Client: The target here is a TfoX family protein from Sphingobacteriaceae, and the binder is an antibody Fv, a heavy variable domain (H:) paired with a light one (L:).
Target sequence: MKRMYDLQMADRIRELLVDHEDVIEKMMFNGLCFMVDDKMLICVTNDDLLCRIGEASAAEELGKGTCRQMIMRGRASKHFVYVPIEAAAHEKDLKYWVGLCLNFNPQAESSKRNK
Starting design: VH: EVQLVESGGGLIQPGGSLRLSCVVSGFKISSYFMSWIRQAPGKGLEWVSVIITKAIISYADSVKGRFTISRDSSQNTLYLQMNSLRAEDTAVYYCAREQNKLNAWGQGTLVTVSS VL: DIQMTQSPSPLSASVGDRVTITCQASQDIVFRLNWYQQKPGKAPKLLIHDASKLQAGVPSRFSGSGSGTDFTFTISSLQPEDIATYYCQQSREYPRTFGGGTKVEIK

This is the structural model for those sequences.
Amino acid sequence: MKRMYDLQMADRIRELLVDHEDVIEKMMFNGLCFMVDDKMLICVTNDDLLCRIGEASAAEELGKGTCRQMIMRGRASKHFVYVPIEAAAHEKDLKYWVGLCLNFNPQAESSKRNK
Amino acid sequence: EVQLVESGGGLIQPGGSLRLSCVVSGFKISSYFMSWIRQAPGKGLEWVSVIITKAIISYADSVKGRFTISRDSSQNTLYLQMNSLRAEDTAVYYCAREQNKLNAWGQGTLVTVSS
Amino acid sequence: DIQMTQSPSPLSASVGDRVTITCQASQDIVFRLNWYQQKPGKAPKLLIHDASKLQAGVPSRFSGSGSGTDFTFTISSLQPEDIATYYCQQSREYPRTFGGGTKVEIK
Repeated sequence: MKRMYDLQMADRIRELLVDHEDVIEKMMFNGLCFMVDDKMLICVTNDDLLCRIGEASAAEELGKGTCRQMIMRGRASKHFVYVPIEAAAHEKDLKYWVGLCLNFNPQAESSKRNK
Repeated sequence: EVQLVESGGGLIQPGGSLRLSCVVSGFKISSYFMSWIRQAPGKGLEWVSVIITKAIISYADSVKGRFTISRDSSQNTLYLQMNSLRAEDTAVYYCAREQNKLNAWGQGTLVTVSS
Repeated sequence: DIQMTQSPSPLSASVGDRVTITCQASQDIVFRLNWYQQKPGKAPKLLIHDASKLQAGVPSRFSGSGSGTDFTFTISSLQPEDIATYYCQQSREYPRTFGGGTKVEIK
């Protein structure tokens, strides 16, 4: 049977977010997405992390060649990057990417405004 | 309005312990990085610690093993447990909200370590 | 760790003068450089983030520039209320590190 996302990576992210009370997990972007404060934080697919890190961080990380641009409906997203799951195998690296996501999250557009 | 209020400073002998508190209002403490910065009398600013999540924490080398940062999201409060205090820990301790920048600061609490 | 070297320290200038403070990082920090103002007895206040981006409510006489390892903070026309110590700080990595500070005084 085909899985929709890497189960071990999802568990690792849950452990990093253990003290967040408002984390909601949703199936989106062909994977499991973690929502923090009603905003997409990070998604886990079978092959990648989809990281919402904002324009400045995305430009910097893309310049390092450590991730790929997200293309949606034929246009590049300025806030999102795909990171191969292997690039976050070491816990230090996963903490780095989750940290970039958490840093941007307060600025991210919420799907539930005025709530 | 964003407010951060530190407390718990005072005079202590070398080897003693203190716990600093920082009560925040105007934002959820769990939504941001929270940092402690200190300033020895007449000296510059020194970063002490950051908490990103309970599982993602960093310390300055000078305090590793002696200081513990933590937070209580239900009370919207940041803590710094300081053990094995030394004269060089004498400083005003600020809590700050961090988002790649320290964009909100408390007024500080003085810790004096003197024999 | 990334060391931040600030100069000059201290600095005396007259009201109306253009004041320039420099900050040098020991490693490439791209644009990850913030500037803070601290008045006597007060907490620091963020003025500029990401080398050149002015915080809301900060007067336009303050500016910042640079990238890589060399950064500049400028007060275009010094005012009496600008008497303070100014700190640069890198946000490229942990530990966060500050410059030694530049105390700006009126002649």
How does this design sit on the target?

Consultant: Residues are numbered sequentially along each chain. Every structure and every change in binding discussed here comes from a prediction model, not from a laboratory test.

In the predicted complex, the heavy chain does most of the work. In CDR-H1, H:K28 forms salt bridges with target D22 and D37, H:S31 hydrogen-bonds to D37, H:Y32 rests on P106, and H:F33 lies against G99, L102 and N103. In CDR-H2, H:I52, H:T53, H:A55 and H:I56 cover a largely greasy strip around L16, K95 and L102, while framework H:R71 pairs with D19. CDR-H3 adds H:Q99 beside Q107 and H:N100 at N103. The light chain reaches a neighboring helix, where L:R32 and L:R92 both form salt bridges with E60.

Client: Take H:T53M first. What does the threonine do, and what follows from the mutation?

Consultant: H:T53 sits in CDR-H2, where its side chain hydrogen-bonds to the backbone of target L16 and touches L16 and H20. The methionine variant is a much poorer predicted binder, so the starting design remains the running best. The model no longer finds a reliable placement for it. A likely reason is that methionine cannot replace threonine's hydrogen bond.

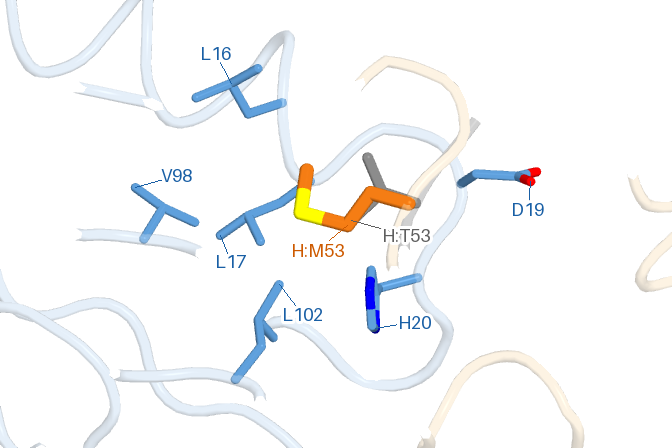
Close-up of H:T53M with target L16, L17, D19, H20, V98 and L102; the old side chain is gray, the new one orange and the target's residues blue. Throughout, dashed lines are the polar contacts of just the one model drawn; the text follows the consensus of the predictions, so the two can differ.

Client: Next, L:R96W, in the third light-chain loop.

Consultant: L:R96 has no lasting contact with the target. Even so, the variant underperforms the running best in silico, and the arginine stays. Tryptophan finds no steady contact either. Elsewhere, H:T53 loses its touch on H20, and H:N100 bonds to N103 through its side chain instead of its backbone. These small shifts do not clearly explain the loss.

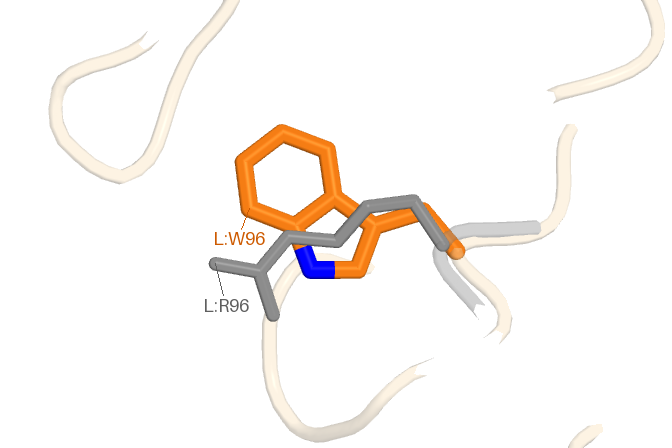
Close-up of L:R96W, with no target residue close enough to be drawn.

Client: What about H:A55S, a change of a single small side chain?

Consultant: H:A55 lies in CDR-H2 against target L16, and its backbone hydrogen-bonds to K95. The calculation strongly disfavors serine here, and the running best is unchanged. No dependable pose emerges. Serine's polar hydroxyl may suit the contact with L16 less well than alanine's methyl, though so large a drop from so small a change is hard to explain fully.

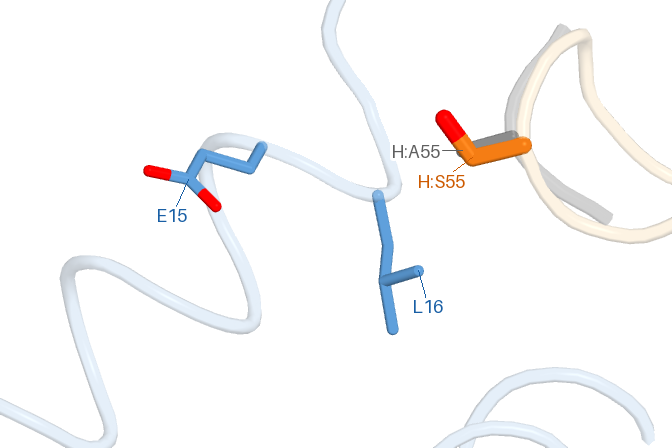
Close-up of H:A55S with target E15 and L16.

Client: Now three mutations together: H:F33K + H:I56W + L:V30N.

Consultant: H:F33 covers G99, L102 and N103 on the target, H:I56 sits against L16 and K95, and L:V30 only grazes E60. Together the three give a far weaker expected binder, and none is kept. The predicted placement becomes unreliable. Putting a charged lysine where phenylalanine met L102 is a plausible problem, as is fitting bulky tryptophan in place of isoleucine, but this variant cannot say which mutation is to blame.

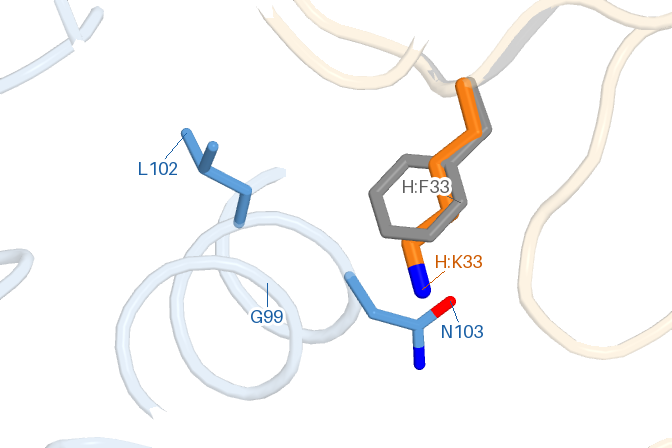
Close-up of H:F33K, the variant laid onto the earlier design's pose, with target G99, L102 and N103.

Client: H:I56R tests that isoleucine position alone. How does it fare?

Consultant: The isoleucine being replaced touches target L16 and K95. With arginine there, predicted affinity is much lower than for the running best, which keeps its isoleucine. The model again fails to settle on a trustworthy pose. Arginine is much larger than isoleucine and brings a positive charge close to K95, which is also positive, so crowding and repulsion are both plausible.

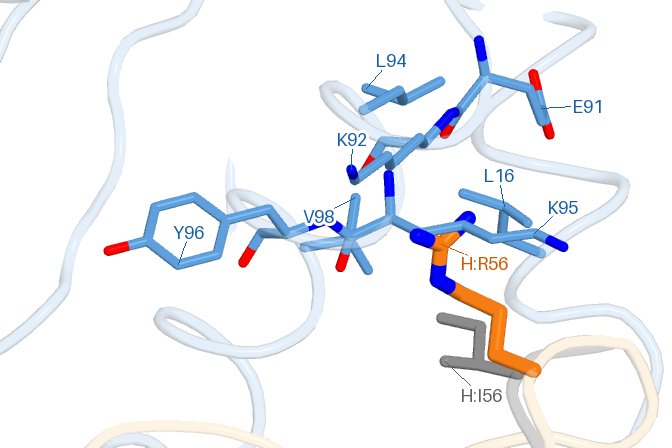
Close-up of H:I56R, the variant laid onto the earlier design's pose, with target L16, E91, K92, L94, K95, Y96 and V98.

Client: Another combination: H:Y32F + H:T53R + H:N100R.

Consultant: H:Y32 rests on target P106, H:T53 holds the L16 backbone and touches H20, and H:N100 uses its own backbone to hydrogen-bond to N103. The triple variant is a far poorer predicted binder than the running best, so all three original residues stay. Its pose cannot be trusted. The two arginines add considerable bulk and charge, which may be hard to accommodate, but the separate effects cannot be untangled, and phenylalanine at H:32 remains unjudged.

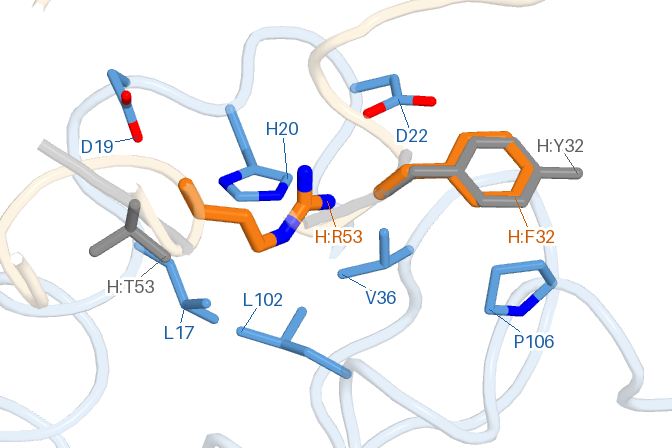
Close-up of H:T53R and H:Y32F, the variant laid onto the earlier design's pose, with target L17, D19, H20, D22, V36, L102 and P106.

Client: Turning to the light chain, what does L:R32G do?

Consultant: L:R32, in CDR-L1, hydrogen-bonds to target S57 and forms a salt bridge with E60. Replacing it with glycine is heavily disfavored by the calculation, and the arginine is retained. The model loses its confident placement. Glycine has no side chain with which to reach S57 or E60, so the light chain probably loses an important hold.

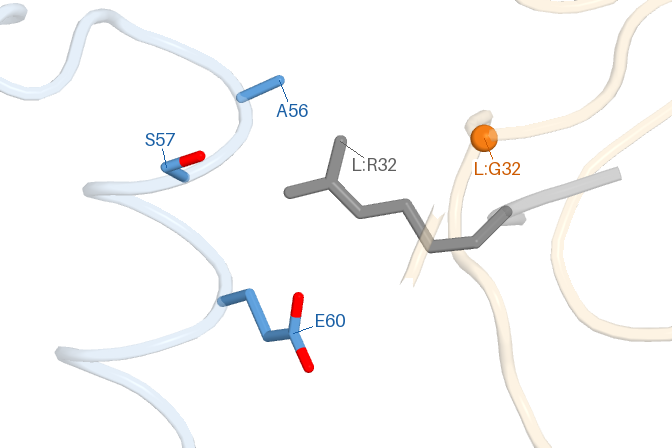
Close-up of L:R32G with target A56, S57 and E60.

Client: And L:R32H, at the same position?

Consultant: Here the arginine's bonds to S57 and E60 give way to a shorter ring. The variant is predicted to bind about as well as the running best, which still carries arginine because there is no gain to take forward. Histidine hydrogen-bonds to E60 and lies against it, though its contact with S57 is gone. Keeping a polar partner for E60 appears to be enough to hold the predicted level.

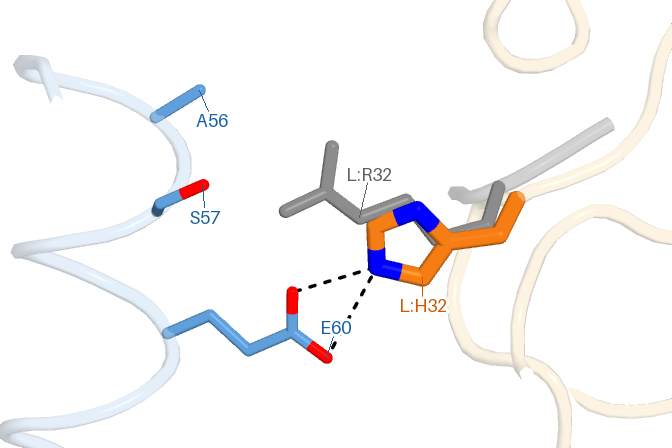
Close-up of L:R32H with target A56, S57 and E60.

Client: Back to H:F33, this time with glutamine: H:F33Q.

Consultant: The phenylalanine covers G99, L102 and N103. Glutamine makes a much weaker expected binder, and phenylalanine holds its place in the running best. No firm pose is recovered. Glutamine's polar end is probably a poor exchange for a greasy ring beside L102.

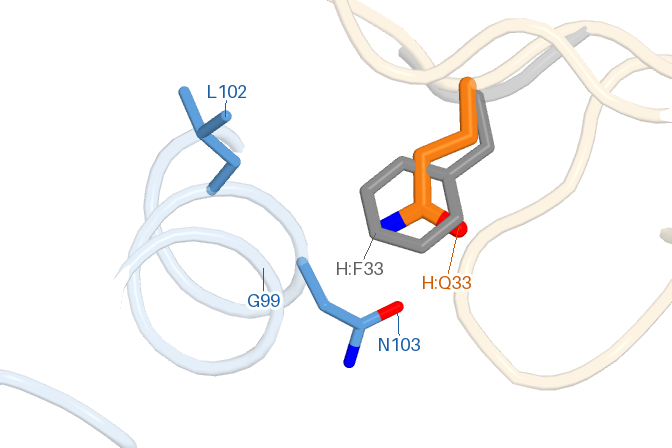
Close-up of H:F33Q, the variant laid onto the earlier design's pose, with target G99, L102 and N103.

Client: H:I56Y puts an aromatic residue on the L16 and K95 contact. What does the model say?

Consultant: Isoleucine outperforms tyrosine in silico by a wide margin, so the running best does not change. With tyrosine, the predicted arrangement is no longer dependable. Like arginine at this position, tyrosine is considerably larger than isoleucine, which suggests that space is limited.

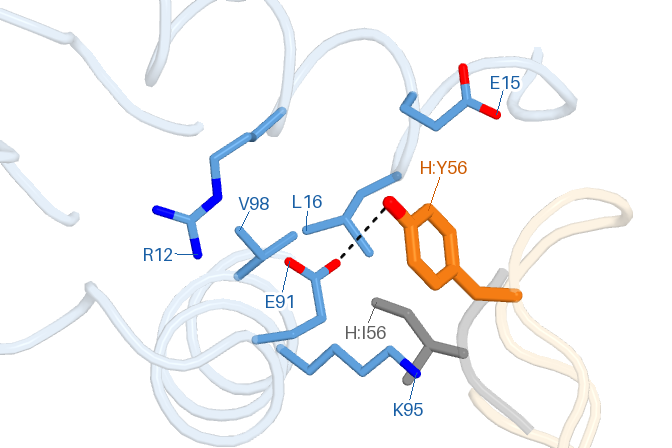
Close-up of H:I56Y with target R12, E15, L16, E91, K95 and V98.

Client: H:Y32D now, on its own.

Consultant: H:Y32 lies against target P106. Aspartate there sends predicted affinity down sharply, and the tyrosine remains. The model offers no reliable pose. Aspartate is small and negatively charged, so it likely cannot replace the broad aromatic contact with a proline.

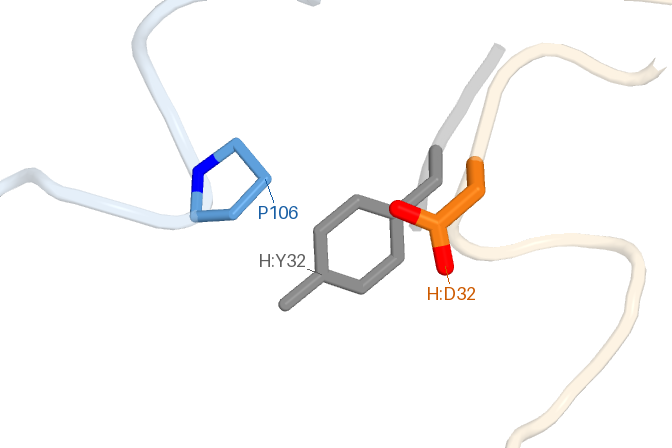
Close-up of H:Y32D with target P106.

Client: H:S31N swaps one polar residue for another. Does that matter?

Consultant: H:S31 hydrogen-bonds to target D37. The asparagine variant is expected to be a much weaker binder, and serine stays. Asparagine comes only loosely near D37, L102 and P106, without the hydrogen bond. It can bond in principle, so its larger size may be what fits badly.

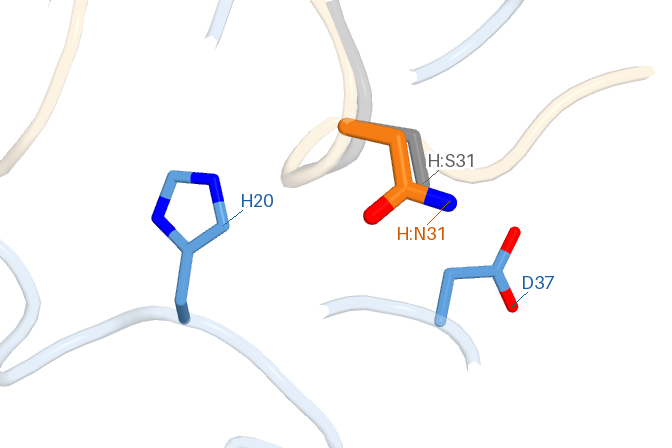
Close-up of H:S31N with target H20 and D37.

Client: One more at the light-chain arginine: L:R32T.

Consultant: The contacts at stake are again S57 and E60. Threonine proves a far poorer predicted binder, leaving arginine in the running best. The pose becomes uncertain. Threonine is polar but short and uncharged, so it probably cannot reach E60 as arginine and histidine do.

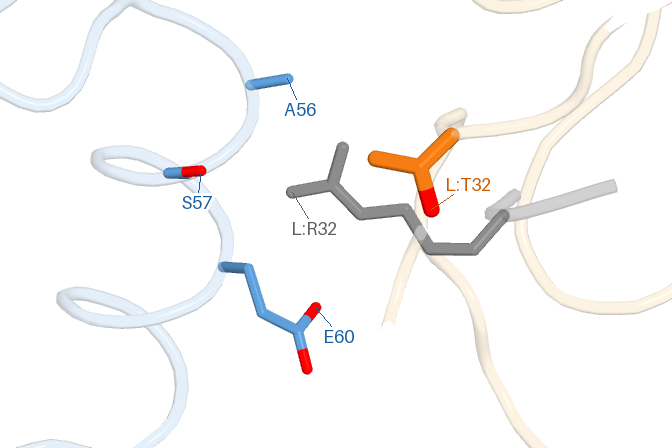
Close-up of L:R32T with target A56, S57 and E60.

Client: Next to it in the same loop, L:V30G.

Consultant: L:V30 makes only slight contact with target E60. The glycine variant is a better predicted binder and becomes the running best, so L:G30 is carried forward. The contacts do not explain why: glycine touches nothing steadily, and L:R92 even loses its salt bridge with E60. Removing a side chain that contributed little may let the loop settle differently, but that is a tentative reading.

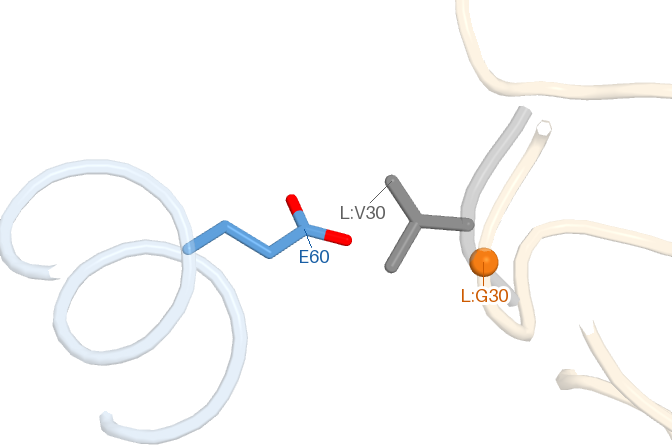
Close-up of L:V30G with target E60.

Client: With L:G30 in place, what about H:F33P?

Consultant: Phenylalanine at H:33 covers G99, L102 and N103. The calculation favors proline, and H:P33 joins L:G30 in the new running best. Proline itself touches only N103, but its neighbors gain: H:I52 meets G99, H:Q99 hydrogen-bonds to Q107, and H:N100 lies against N103. Proline is smaller than phenylalanine yet still nonpolar, which may let the surrounding residues move closer.

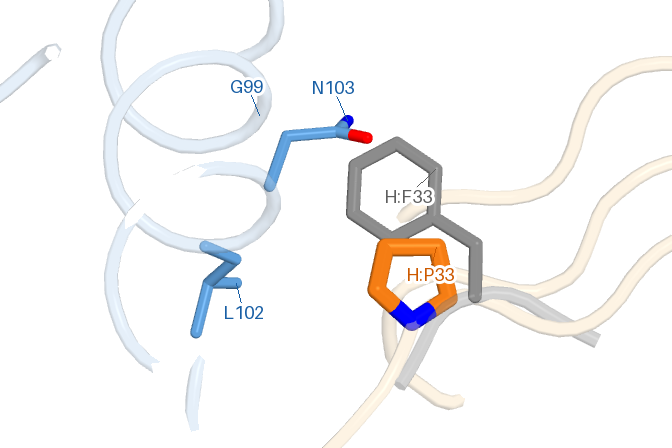
Close-up of H:F33P with target G99, L102 and N103.

Client: H:N100S, on that background?

Consultant: H:N100 hydrogen-bonds to target N103 through its backbone and also lies against it. Serine makes a poorer predicted binder, so asparagine stays. The backbone bond survives, but the side-chain contact with N103 disappears, plausibly because serine is smaller.

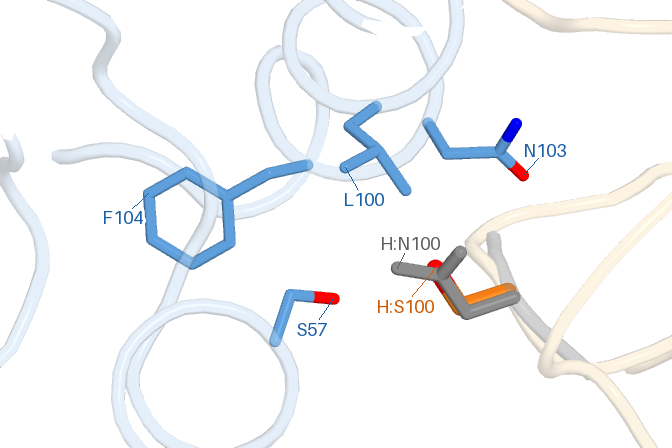
Close-up of H:N100S with target S57, L100, N103 and F104.

Client: And H:A55R, where alanine touches L16 and its backbone bonds to K95?

Consultant: Predicted affinity stays about level, so the running best keeps alanine. Arginine preserves the backbone bond to K95, spreads over E15, L16 and V18, and forms a salt bridge with E15. The opposite charges suit each other, but the added contacts bring no clear predicted gain on their own.

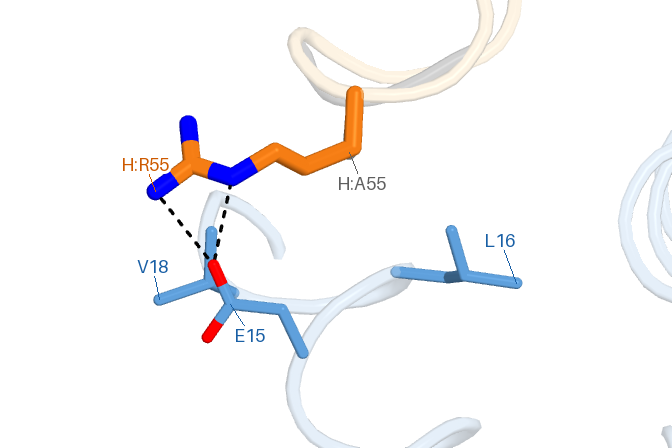
Close-up of H:A55R with target E15, L16 and V18.

Client: The same arginine with two companions: H:A55R + H:S58D + H:Q99N.

Consultant: Before the change, H:A55 has the contacts just described, H:S58 has no steady contact, and H:Q99 lies against P106 and hydrogen-bonds to Q107. The combination outperforms the running best in silico, and all three mutations are carried forward. H:R55 again pairs with E15. H:D58 still touches nothing steadily, while H:N99 keeps its bond to Q107 and lies against both P106 and Q107. Since H:A55R alone is roughly neutral, the gain seems to need at least one companion, but which one is unresolved.

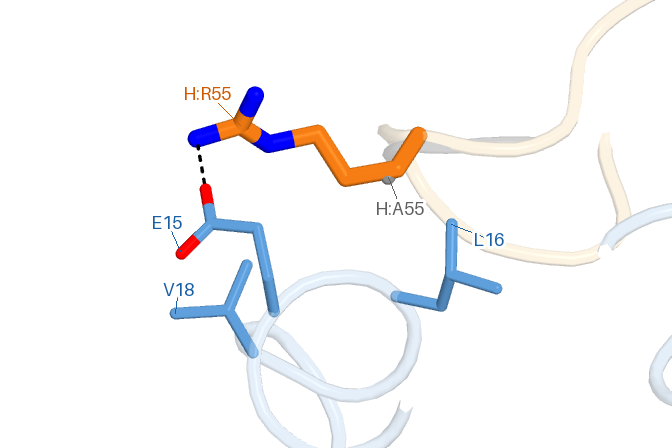
Close-up of H:A55R, within the variant H:A55R + H:S58D + H:Q99N, with target E15, L16 and V18.

Client: Which design stands as the overall best, and what does it carry?

Consultant: It is this last one, with L:V30G, H:F33P, H:A55R, H:S58D and H:Q99N. It is a far better predicted binder than the starting design, and its modelled interface is confident.
Final design: VH: EVQLVESGGGLIQPGGSLRLSCVVSGFKISSYPMSWIRQAPGKGLEWVSVIITKRIIDYADSVKGRFTISRDSSQNTLYLQMNSLRAEDTAVYYCARENNKLNAWGQGTLVTVSS VL: DIQMTQSPSPLSASVGDRVTITCQASQDIGFRLNWYQQKPGKAPKLLIHDASKLQAGVPSRFSGSGSGTDFTFTISSLQPEDIATYYCQQSREYPRTFGGGTKVEIK

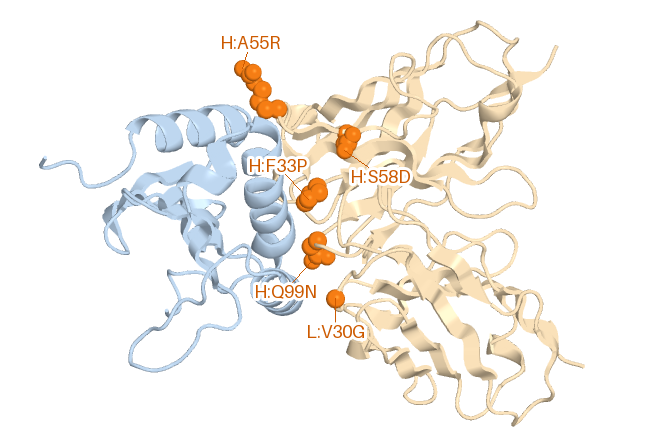
The whole final complex, target pale blue and binder pale orange, with the side chains that differ from the start as orange spheres.

Client: So what does this target want from a binder?

Consultant: The predictions favor a heavy chain that matches a mixed surface closely. Around L16 and K95, H:56 favors isoleucine; arginine and tyrosine each fail there alone, so larger side chains look risky. H:53 favors threonine, which bonds to the L16 backbone, over methionine. H:55 accepts alanine or a long arginine that reaches E15, but not serine, at least on the starting background.

Near L102 and N103, H:33 favors a nonpolar residue, with proline ahead of phenylalanine and glutamine far behind. H:32 favors tyrosine over aspartate against P106, H:31 favors a small serine by D37, and H:100 favors asparagine over serine beside N103. Lysine at H:28 and arginine at H:71 match the target's acidic D22, D37 and D19, although neither is varied here.

On the light chain, L:32 needs a side chain that can reach E60: arginine and histidine serve about equally, while glycine and threonine do not. L:30 favors glycine over valine for reasons the contacts leave open. Mutations without a target contact still deserve caution, as L:R96W shows. The roles of H:S58D and H:Q99N remain unseparated.